# A minibinder against methionine–tRNA ligase

The target, methionine–tRNA ligase from Candidatus Kaiserbacteria bacterium RIFCSPLOWO2_01_FULL_51_21: MEQEKKDLITLEDFKKVDLRIGTIRTAELVPNTDKLLRLLVDLGEEEPRQIIAGIAPFIPDPATLVGTQCVFVANMAPRELRGLVSSGMLLAARTKDGVFAFLRPTAELPVGTRLT

The starting design, an 89-residue minibinder: GYSVRELREALAEFEEEYGKDKDQAEFIEDIKEVLEILAEKYGSEEVEISEEEILKAVRKYAKEKGKESRILSEQMMLIMKRAERRRAQ

Modelled complex:
Amino acid sequence: MEQEKKDLITLEDFKKVDLRIGTIRTAELVPNTDKLLRLLVDLGEEEPRQIIAGIAPFIPDPATLVGTQCVFVANMAPRELRGLVSSGMLLAARTKDGVFAFLRPTAELPVGTRLT
Amino acid sequence: GYSVRELREALAEFEEEYGKDKDQAEFIEDIKEVLEILAEKYGSEEVEISEEEILKAVRKYAKEKGKESRILSEQMMLIMKRAERRRAQ
């Protein structure tokens, strides 16, 4: 019987995903788009990363993201979106009834903390 | 590696597509400046320059201009990938 959604994975498989706590340093709408935010994200590395996220419709004022800690996938292969490089992925959730939320730590953590 | 001429051609193609978009236009102008620096440094637009040396020039430029070095380097890598695709044509 095929699983309805996704196959089971091993712990070894899960460990391939590098999940980290990052702090959003800047957040701005990508001009001439209605969906894309350009984020500069501090993941505890020497320099911040550029991450492009399709979350603008849920965030009326991107400035409210600045300084917040969120969960990011740090080992996504870089992608090009509208001629901009995105070097990571912000984790977020939407419900069927339209509630949108980020995943945040319950306590402030050092930037770049890896999830286990 | 790539020559400055190859990178300028790739950048011109990128500019045709994205030159009216504010963020990309800023990257385009920065990359034009880096390419001018490289052409001057090597005395020719035809000399093949290693990816390492190209990115070193990007990082130096970014530091001098107070820009995000990693991001500008990644944007330059998009231009290098475009130059590679053009060779395949």

The site combined the target's Arg82–Gly83 loop and adjoining Leu84 and Val85, a patch around Pro31 and Arg38, and a stretch from Glu45 to Gln50. The binder faced it with helices 1, 2 and 4 and nearby loops. All structures and binding outcomes described here were computed, not measured.

## Helices 4 and 2

The first trial, S69M with I71L, gave a much poorer predicted binder than the starting design. Binder Ser69 had made a backbone hydrogen bond to target Glu47, and Ile71 had rested against the target's Leu40 and Gln50. The variant could not be placed reliably, leaving the cause unclear.

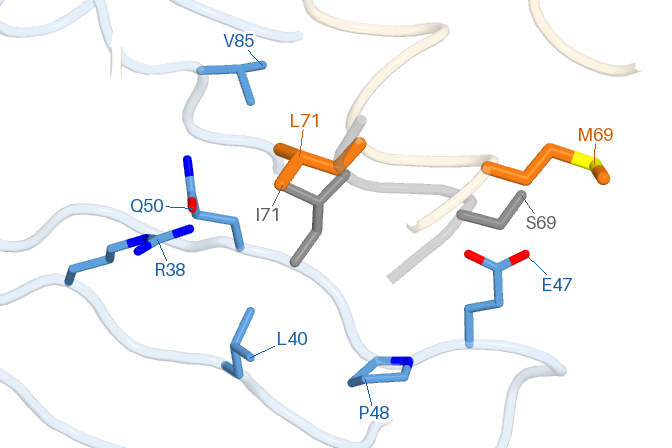
S69M and I71L near target Leu40, Glu47 and Gln50, with old side chains gray, new ones orange and target residues blue. Only one of the repeated predictions is pictured each time, with dashes for its possible hydrogen bonds; some don't hold up in repeat predictions, and the text doesn't count them.

D21N, D23F and E74G together made a better predicted binder, which became the current lead. On helix 2, Phe23 traded a salt bridge with target Arg38 for contact spanning Glu28, Pro31 and Arg38, plausibly a good surface for a flat ring. Binder Lys22 gained a salt bridge to target Glu28, and Asn21 kept the hydrogen bond to target Asn32. Gly74 gave up a hydrogen bond to target Ser87. No substitution could be credited alone.

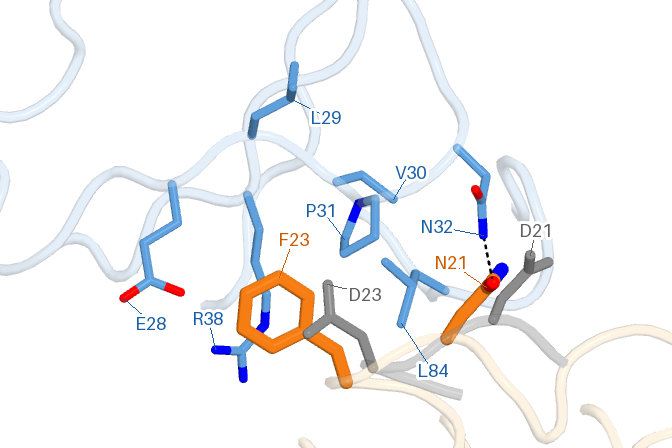
D23F and D21N beside target Glu28, Pro31, Asn32 and Arg38.

## Around the target's Arg82–Gly83 loop

Y18T produced a much poorer predicted binder than the current lead. On helix 1, tyrosine had covered target Arg82 and Gly83, whereas threonine reached only Gly83. The ring's reach probably mattered, although binder Asn21 also lost its hydrogen bond.

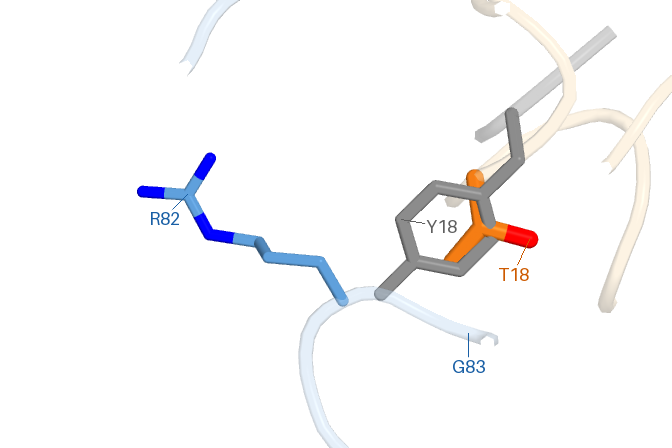
Y18T with target Arg82 and Gly83.

Pairing F14Q with Q75V also yielded a much poorer predicted binder. Binder Phe14 had lain against target Gly83, while Gln75, on helix 4, had hydrogen-bonded to target Gln50 and the backbone of Gly83 and Val85. Valine's side chain cannot make such bonds, but no dependable complex emerged to show what happened.

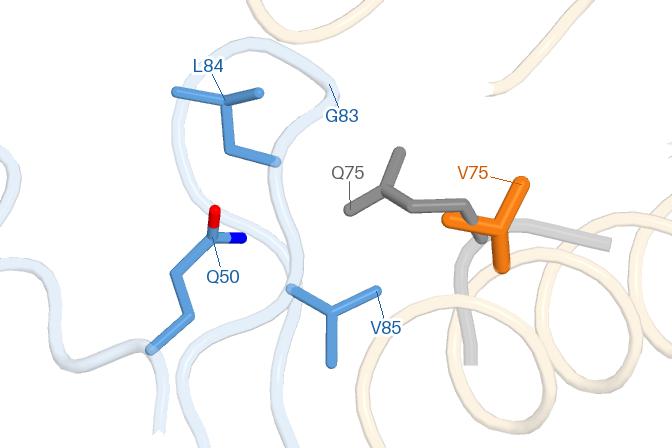
Q75V among target Gln50, Gly83, Leu84 and Val85.

With Q24V, the design was a better predicted binder and took over as the current lead. The helix 2 glutamine had bonded to the backbone of target Arg82 and touched Leu84; valine nestled against Gly83 and Leu84. A compact nonpolar group apparently suited that surface enough to outweigh the lost bond. Binder Asn21 meanwhile shifted from target Asn32 to Pro31.

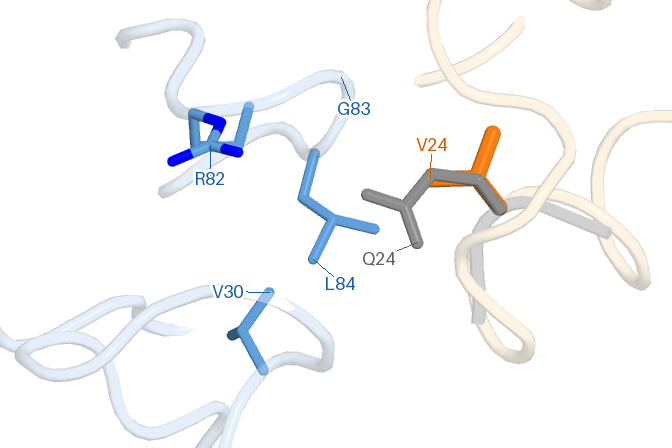
Q24V near target Arg82, Gly83 and Leu84.

## Helix 4, its preceding loop and neighboring helix 2

A much poorer predicted binder came from K67N, Q75F and L78I. Binder Lys67 had only grazed target Glu47, but Gln75 had supplied hydrogen bonds and Leu78 had met the target's Glu80 and Leu84. With the variant's position uncertain, the effects could not be untangled.

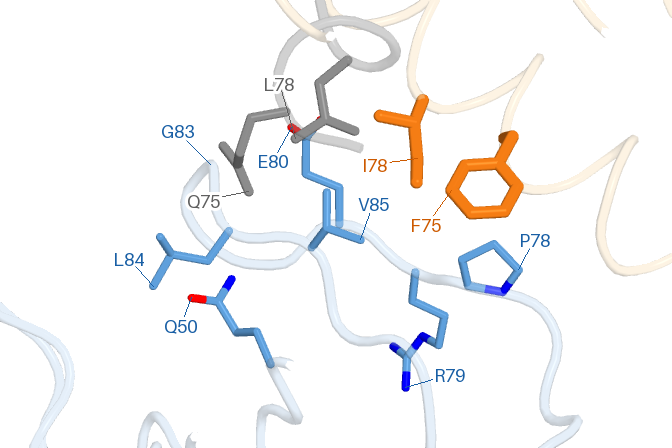
Q75F and L78I near target Gln50, Glu80, Leu84 and Val85.

Combining E48P and E68Y gave a better predicted binder, and both were carried into the current lead. Binder position 48 had no persistent target contact either way. In the loop before helix 4, Tyr68 lay against target Glu47 as well as Pro48, which glutamate had already touched. A neutral ring plausibly suited a proline beside an acid, though the binder's new proline may also have helped by stiffening its own loop.

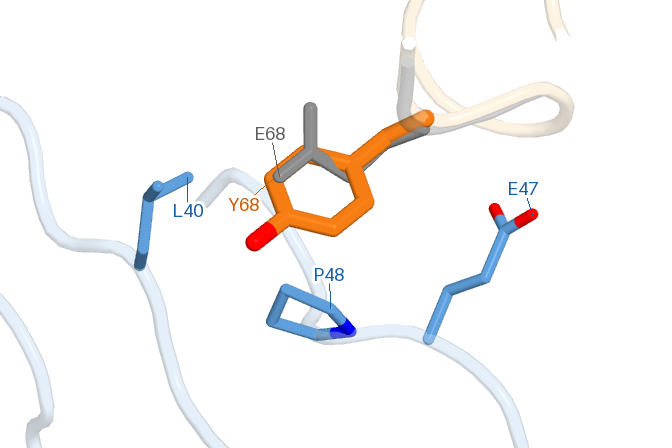
E68Y beside target Glu47 and Pro48.

F27M plus Q75N left a much poorer predicted binder. Binder Phe27 had leaned on target Gln50 and Leu84, whereas methionine merely brushed Gly83. Asn75 retained an amide but none of glutamine's hydrogen bonds, probably because it was too short.

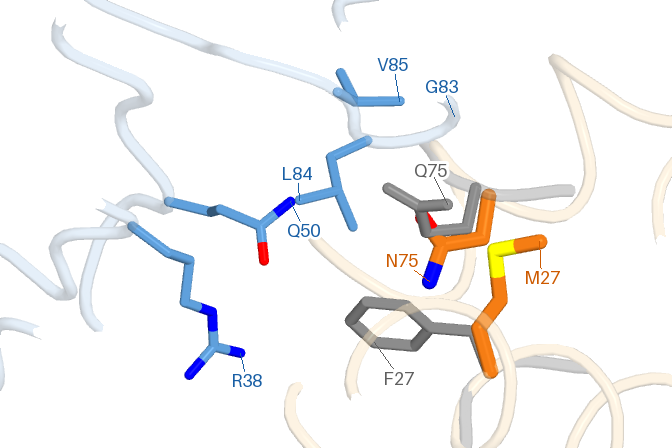
Q75N and F27M near target Gln50, Gly83 and Leu84.

On its own, Q75A made a poorer predicted binder. Alanine lost the bonds to target Gln50, Gly83 and Val85, and binder Phe27 came away from target Gln50 and Leu84. This isolated change suggested that glutamine both anchored helix 4 and supported the neighboring packing.

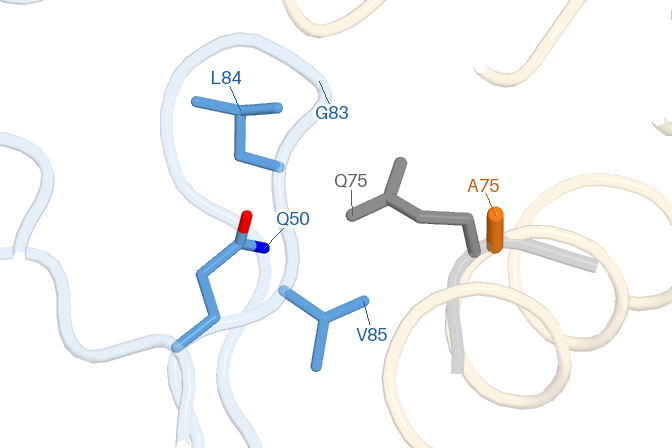
Q75A facing target Gln50, Gly83 and Val85.

The design carrying V24T, G74M and L78Q was a poorer predicted binder. Thr24 kept valine's contacts but brought a hydroxyl to a largely nonpolar spot. Met74 reached the target's Pro78 and Val85, while binder Gln78 exchanged target Glu80 and Leu84 for Val85. The added polarity may have cost more than methionine returned.

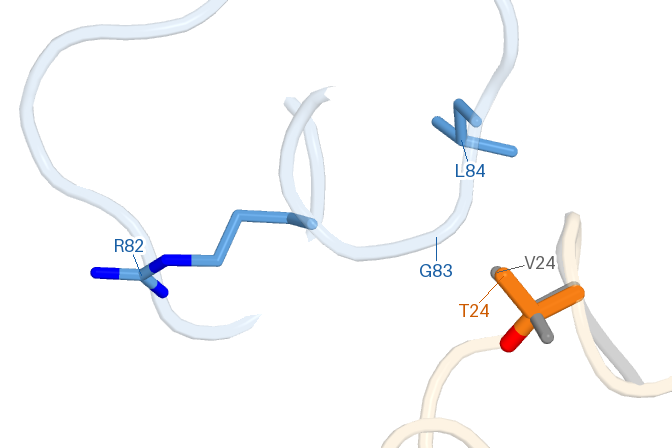
V24T against target Gly83 and Leu84.

S69D, at the start of helix 4, resulted in a poorer predicted binder. The backbone bond to target Glu47 survived, but aspartate put a negative charge beside that acid, and binder Arg70 lost its salt bridge to target Glu45. Repulsion was the likely explanation.

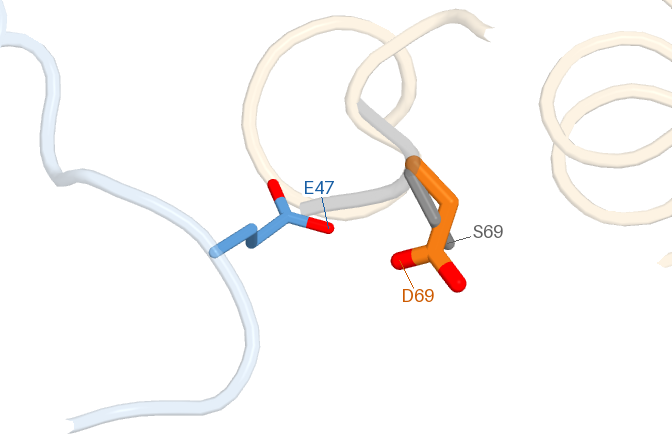
S69D next to target Glu47.

K20Q, Q75E and L78I likewise gave a poorer predicted binder. Binder position 20 still only skimmed target Asn32, and Ile78 touched target Val85 in place of Leu84, keeping Glu80. Glu75 stayed against target Val85 but lost the hydrogen bonds. Glutamate has glutamine's shape without its donor group, which probably explained that loss.

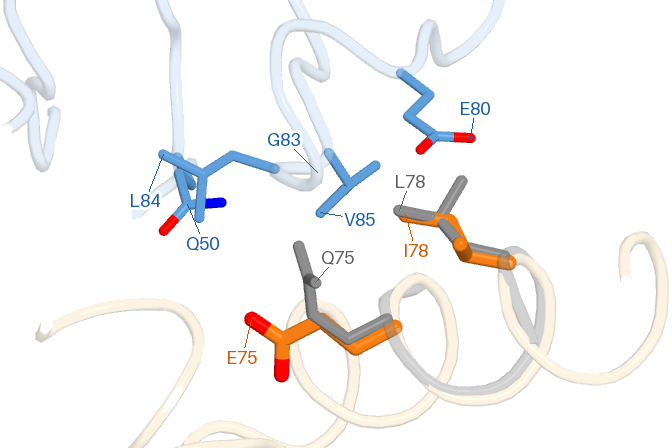
Q75E and L78I near target Gln50, Glu80, Leu84 and Val85.

When I71E accompanied L78I, the result was a much poorer predicted binder. Isoleucine at binder position 71 had rested on target Gln50; glutamate bonded to that residue's backbone but sat near the like charge of Glu47. Binder Gln75 lost its own bond to Gln50, and Ile78 again missed target Leu84. The larger drop than in the preceding trial hinted that an acid suited position 71 badly.

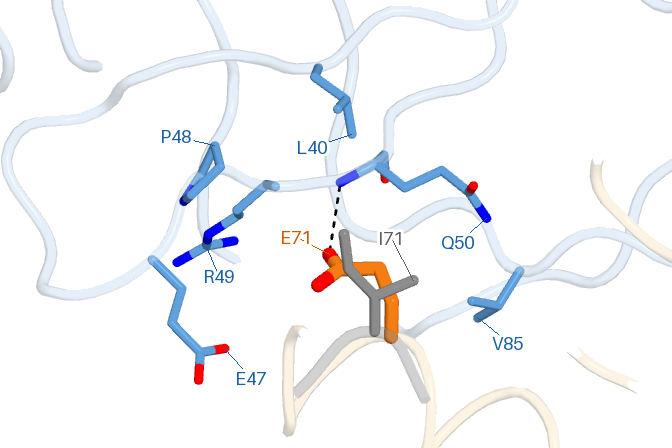
I71E among target Glu47, Arg49 and Gln50.

N21S with Q75W was a much poorer predicted binder. The pair replaced the binder asparagine touching target Pro31 and the glutamine bonded to target Gln50, Gly83 and Val85. Tryptophan may have been too bulky, but the modelled complex was too uncertain to tell.

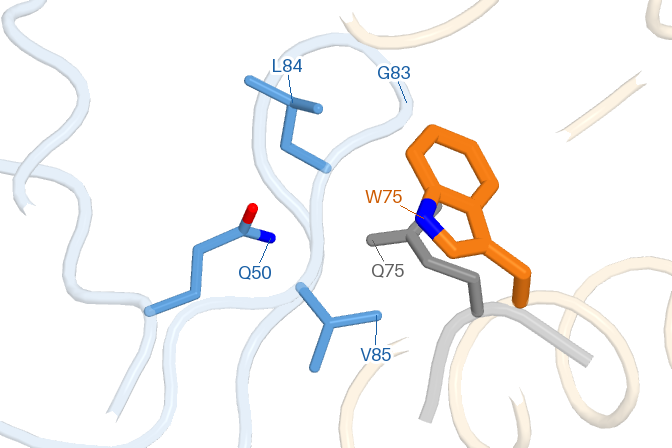
Q75W near target Gln50, Gly83 and Val85.

## Both flanks of the site and the surface between

Introducing N21D and K22L produced a poorer predicted binder. Asp21 left target Pro31, gaining a hydrogen bond to Asn32 and a salt bridge to Arg82. Leu22 forfeited lysine's salt bridge to target Glu28 and scarcely reached Pro31. The new polar contacts apparently did not repay those losses.

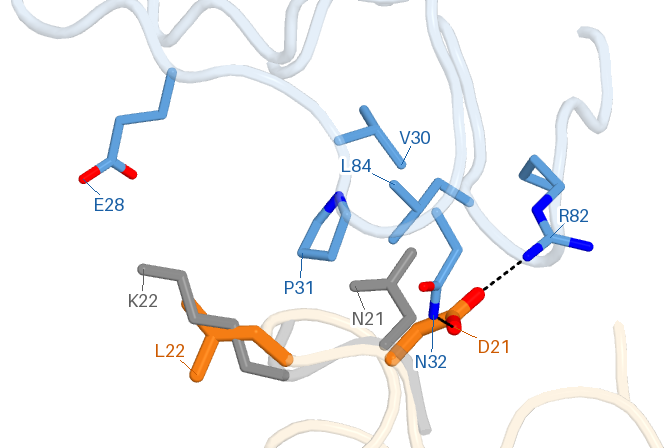
N21D and K22L near target Glu28, Pro31, Asn32 and Arg82.

Y18Q and Q75F together gave a much poorer predicted binder. Gln18 made only glancing contact with the target's Arg82–Gly83 loop, where tyrosine had lain, and Phe75 replaced hydrogen bonds with faint contact at target Gly83 and Val85. Both positions had been sensitive to single substitutions, so both probably contributed.

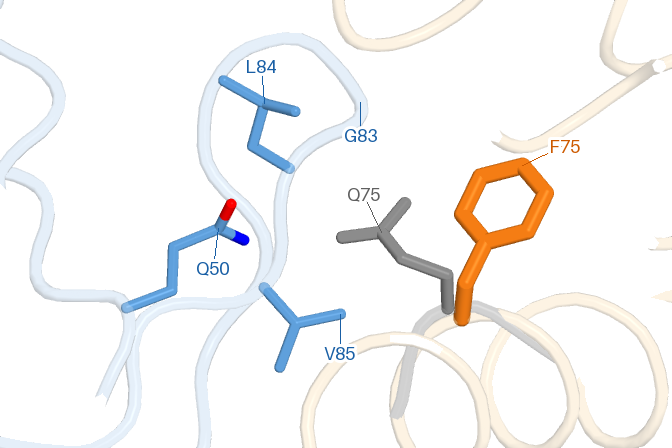
Q75F beside target Gln50, Gly83 and Val85.

A much poorer predicted binder followed from I71Y with L78Q. Tyr71 still touched target Gln50, but binder Phe27 and Gln75 lost their hold on it, perhaps displaced by the larger ring. Binder Gln78 again left target Glu80 and Leu84 for Val85.

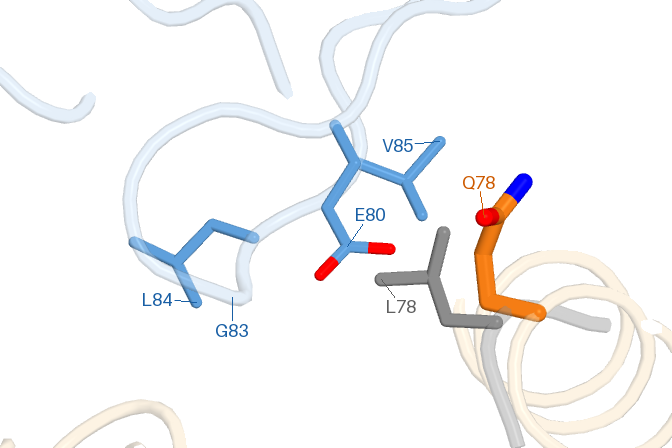
L78Q near target Glu80, Leu84 and Val85.

Y68W was about as good a predicted binder as the current lead, which stayed unchanged. Tryptophan covered the same target residues as tyrosine, Glu47 and Pro48, suggesting that either ring sufficed.

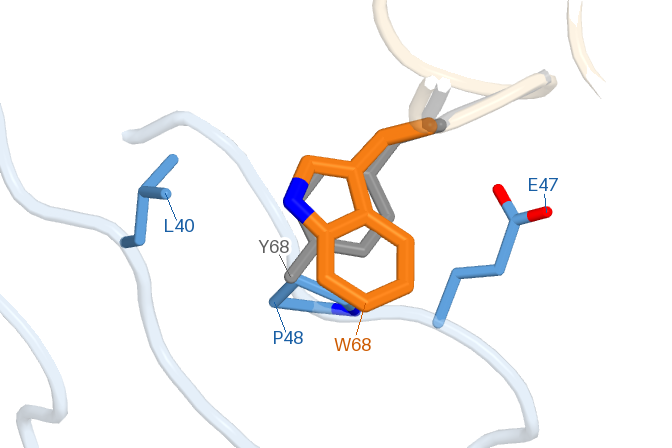
Y68W against target Glu47 and Pro48.

The combination of N21S, K22E and F23Y made a poorer predicted binder. Tyr23 kept phenylalanine's contacts and added a hydrogen bond to target Glu28, but Ser21 loosened from target Pro31 and Glu22 lost the salt bridge to Glu28. That charge reversal was a plausible cause, though it was not isolated.

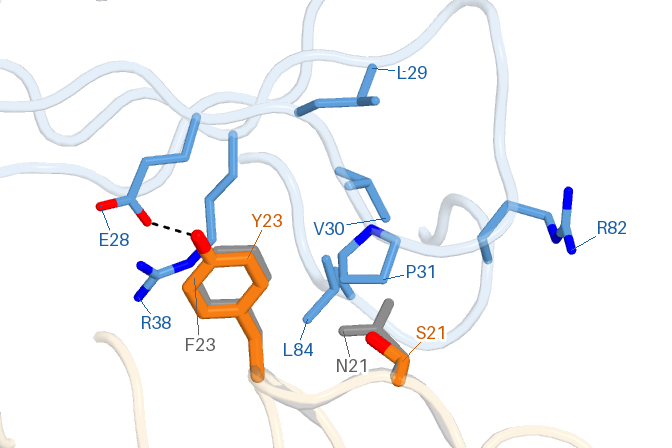
F23Y and N21S near target Glu28, Pro31 and Arg38.

## The whole interface

The best design carried D21N, D23F, Q24V, E48P, E68Y and E74G. It was a much better predicted binder than the starting design, with a confidently modelled interface.

Its sequence: GYSVRELREALAEFEEEYGKNKFVAEFIEDIKEVLEILAEKYGSEEVPISEEEILKAVRKYAKEKGKYSRILSGQMMLIMKRAERRRAQ

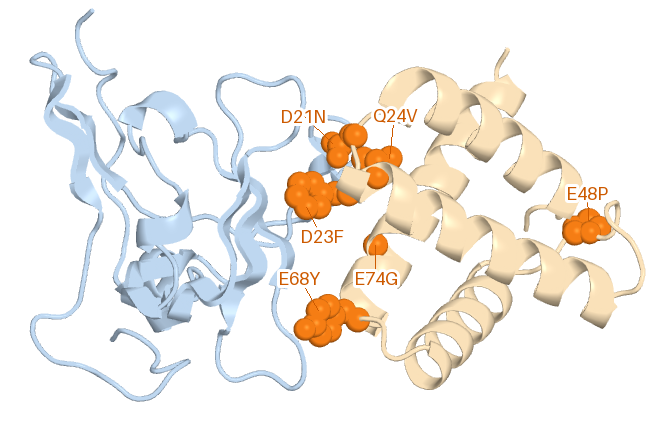
The final complex, with the target pale blue, the binder pale orange and side chains that differ from the start as orange spheres.

The predictions favored glutamine at binder position 75, with the length and amide chemistry to bond to target Gln50 and the Gly83 and Val85 backbone. Around it, they favored Tyr18 over the target's Arg82–Gly83 loop and a small nonpolar Val24 against Leu84. The binder's hydrophobic Phe14, Phe27, Ile71 and Leu78 completed this surface, although they were only changed in combinations.

On the flanks, the favored designs placed aromatic rings by target prolines: Phe23 at Pro31, and tyrosine or tryptophan at binder position 68 by Pro48. They also paired binder Lys22 with target Glu28, and binder Arg70 with target Glu45, while Ser69 and Arg70 made backbone bonds to target Glu47.

The predictions argued against replacing the binder's Gln75, shrinking Tyr18, removing the positive charge at position 22, or putting acids near target Glu47 at positions 69 and 71. Extra hydrogen bonds did not ensure better predicted binding when existing packing or charge pairs were lost.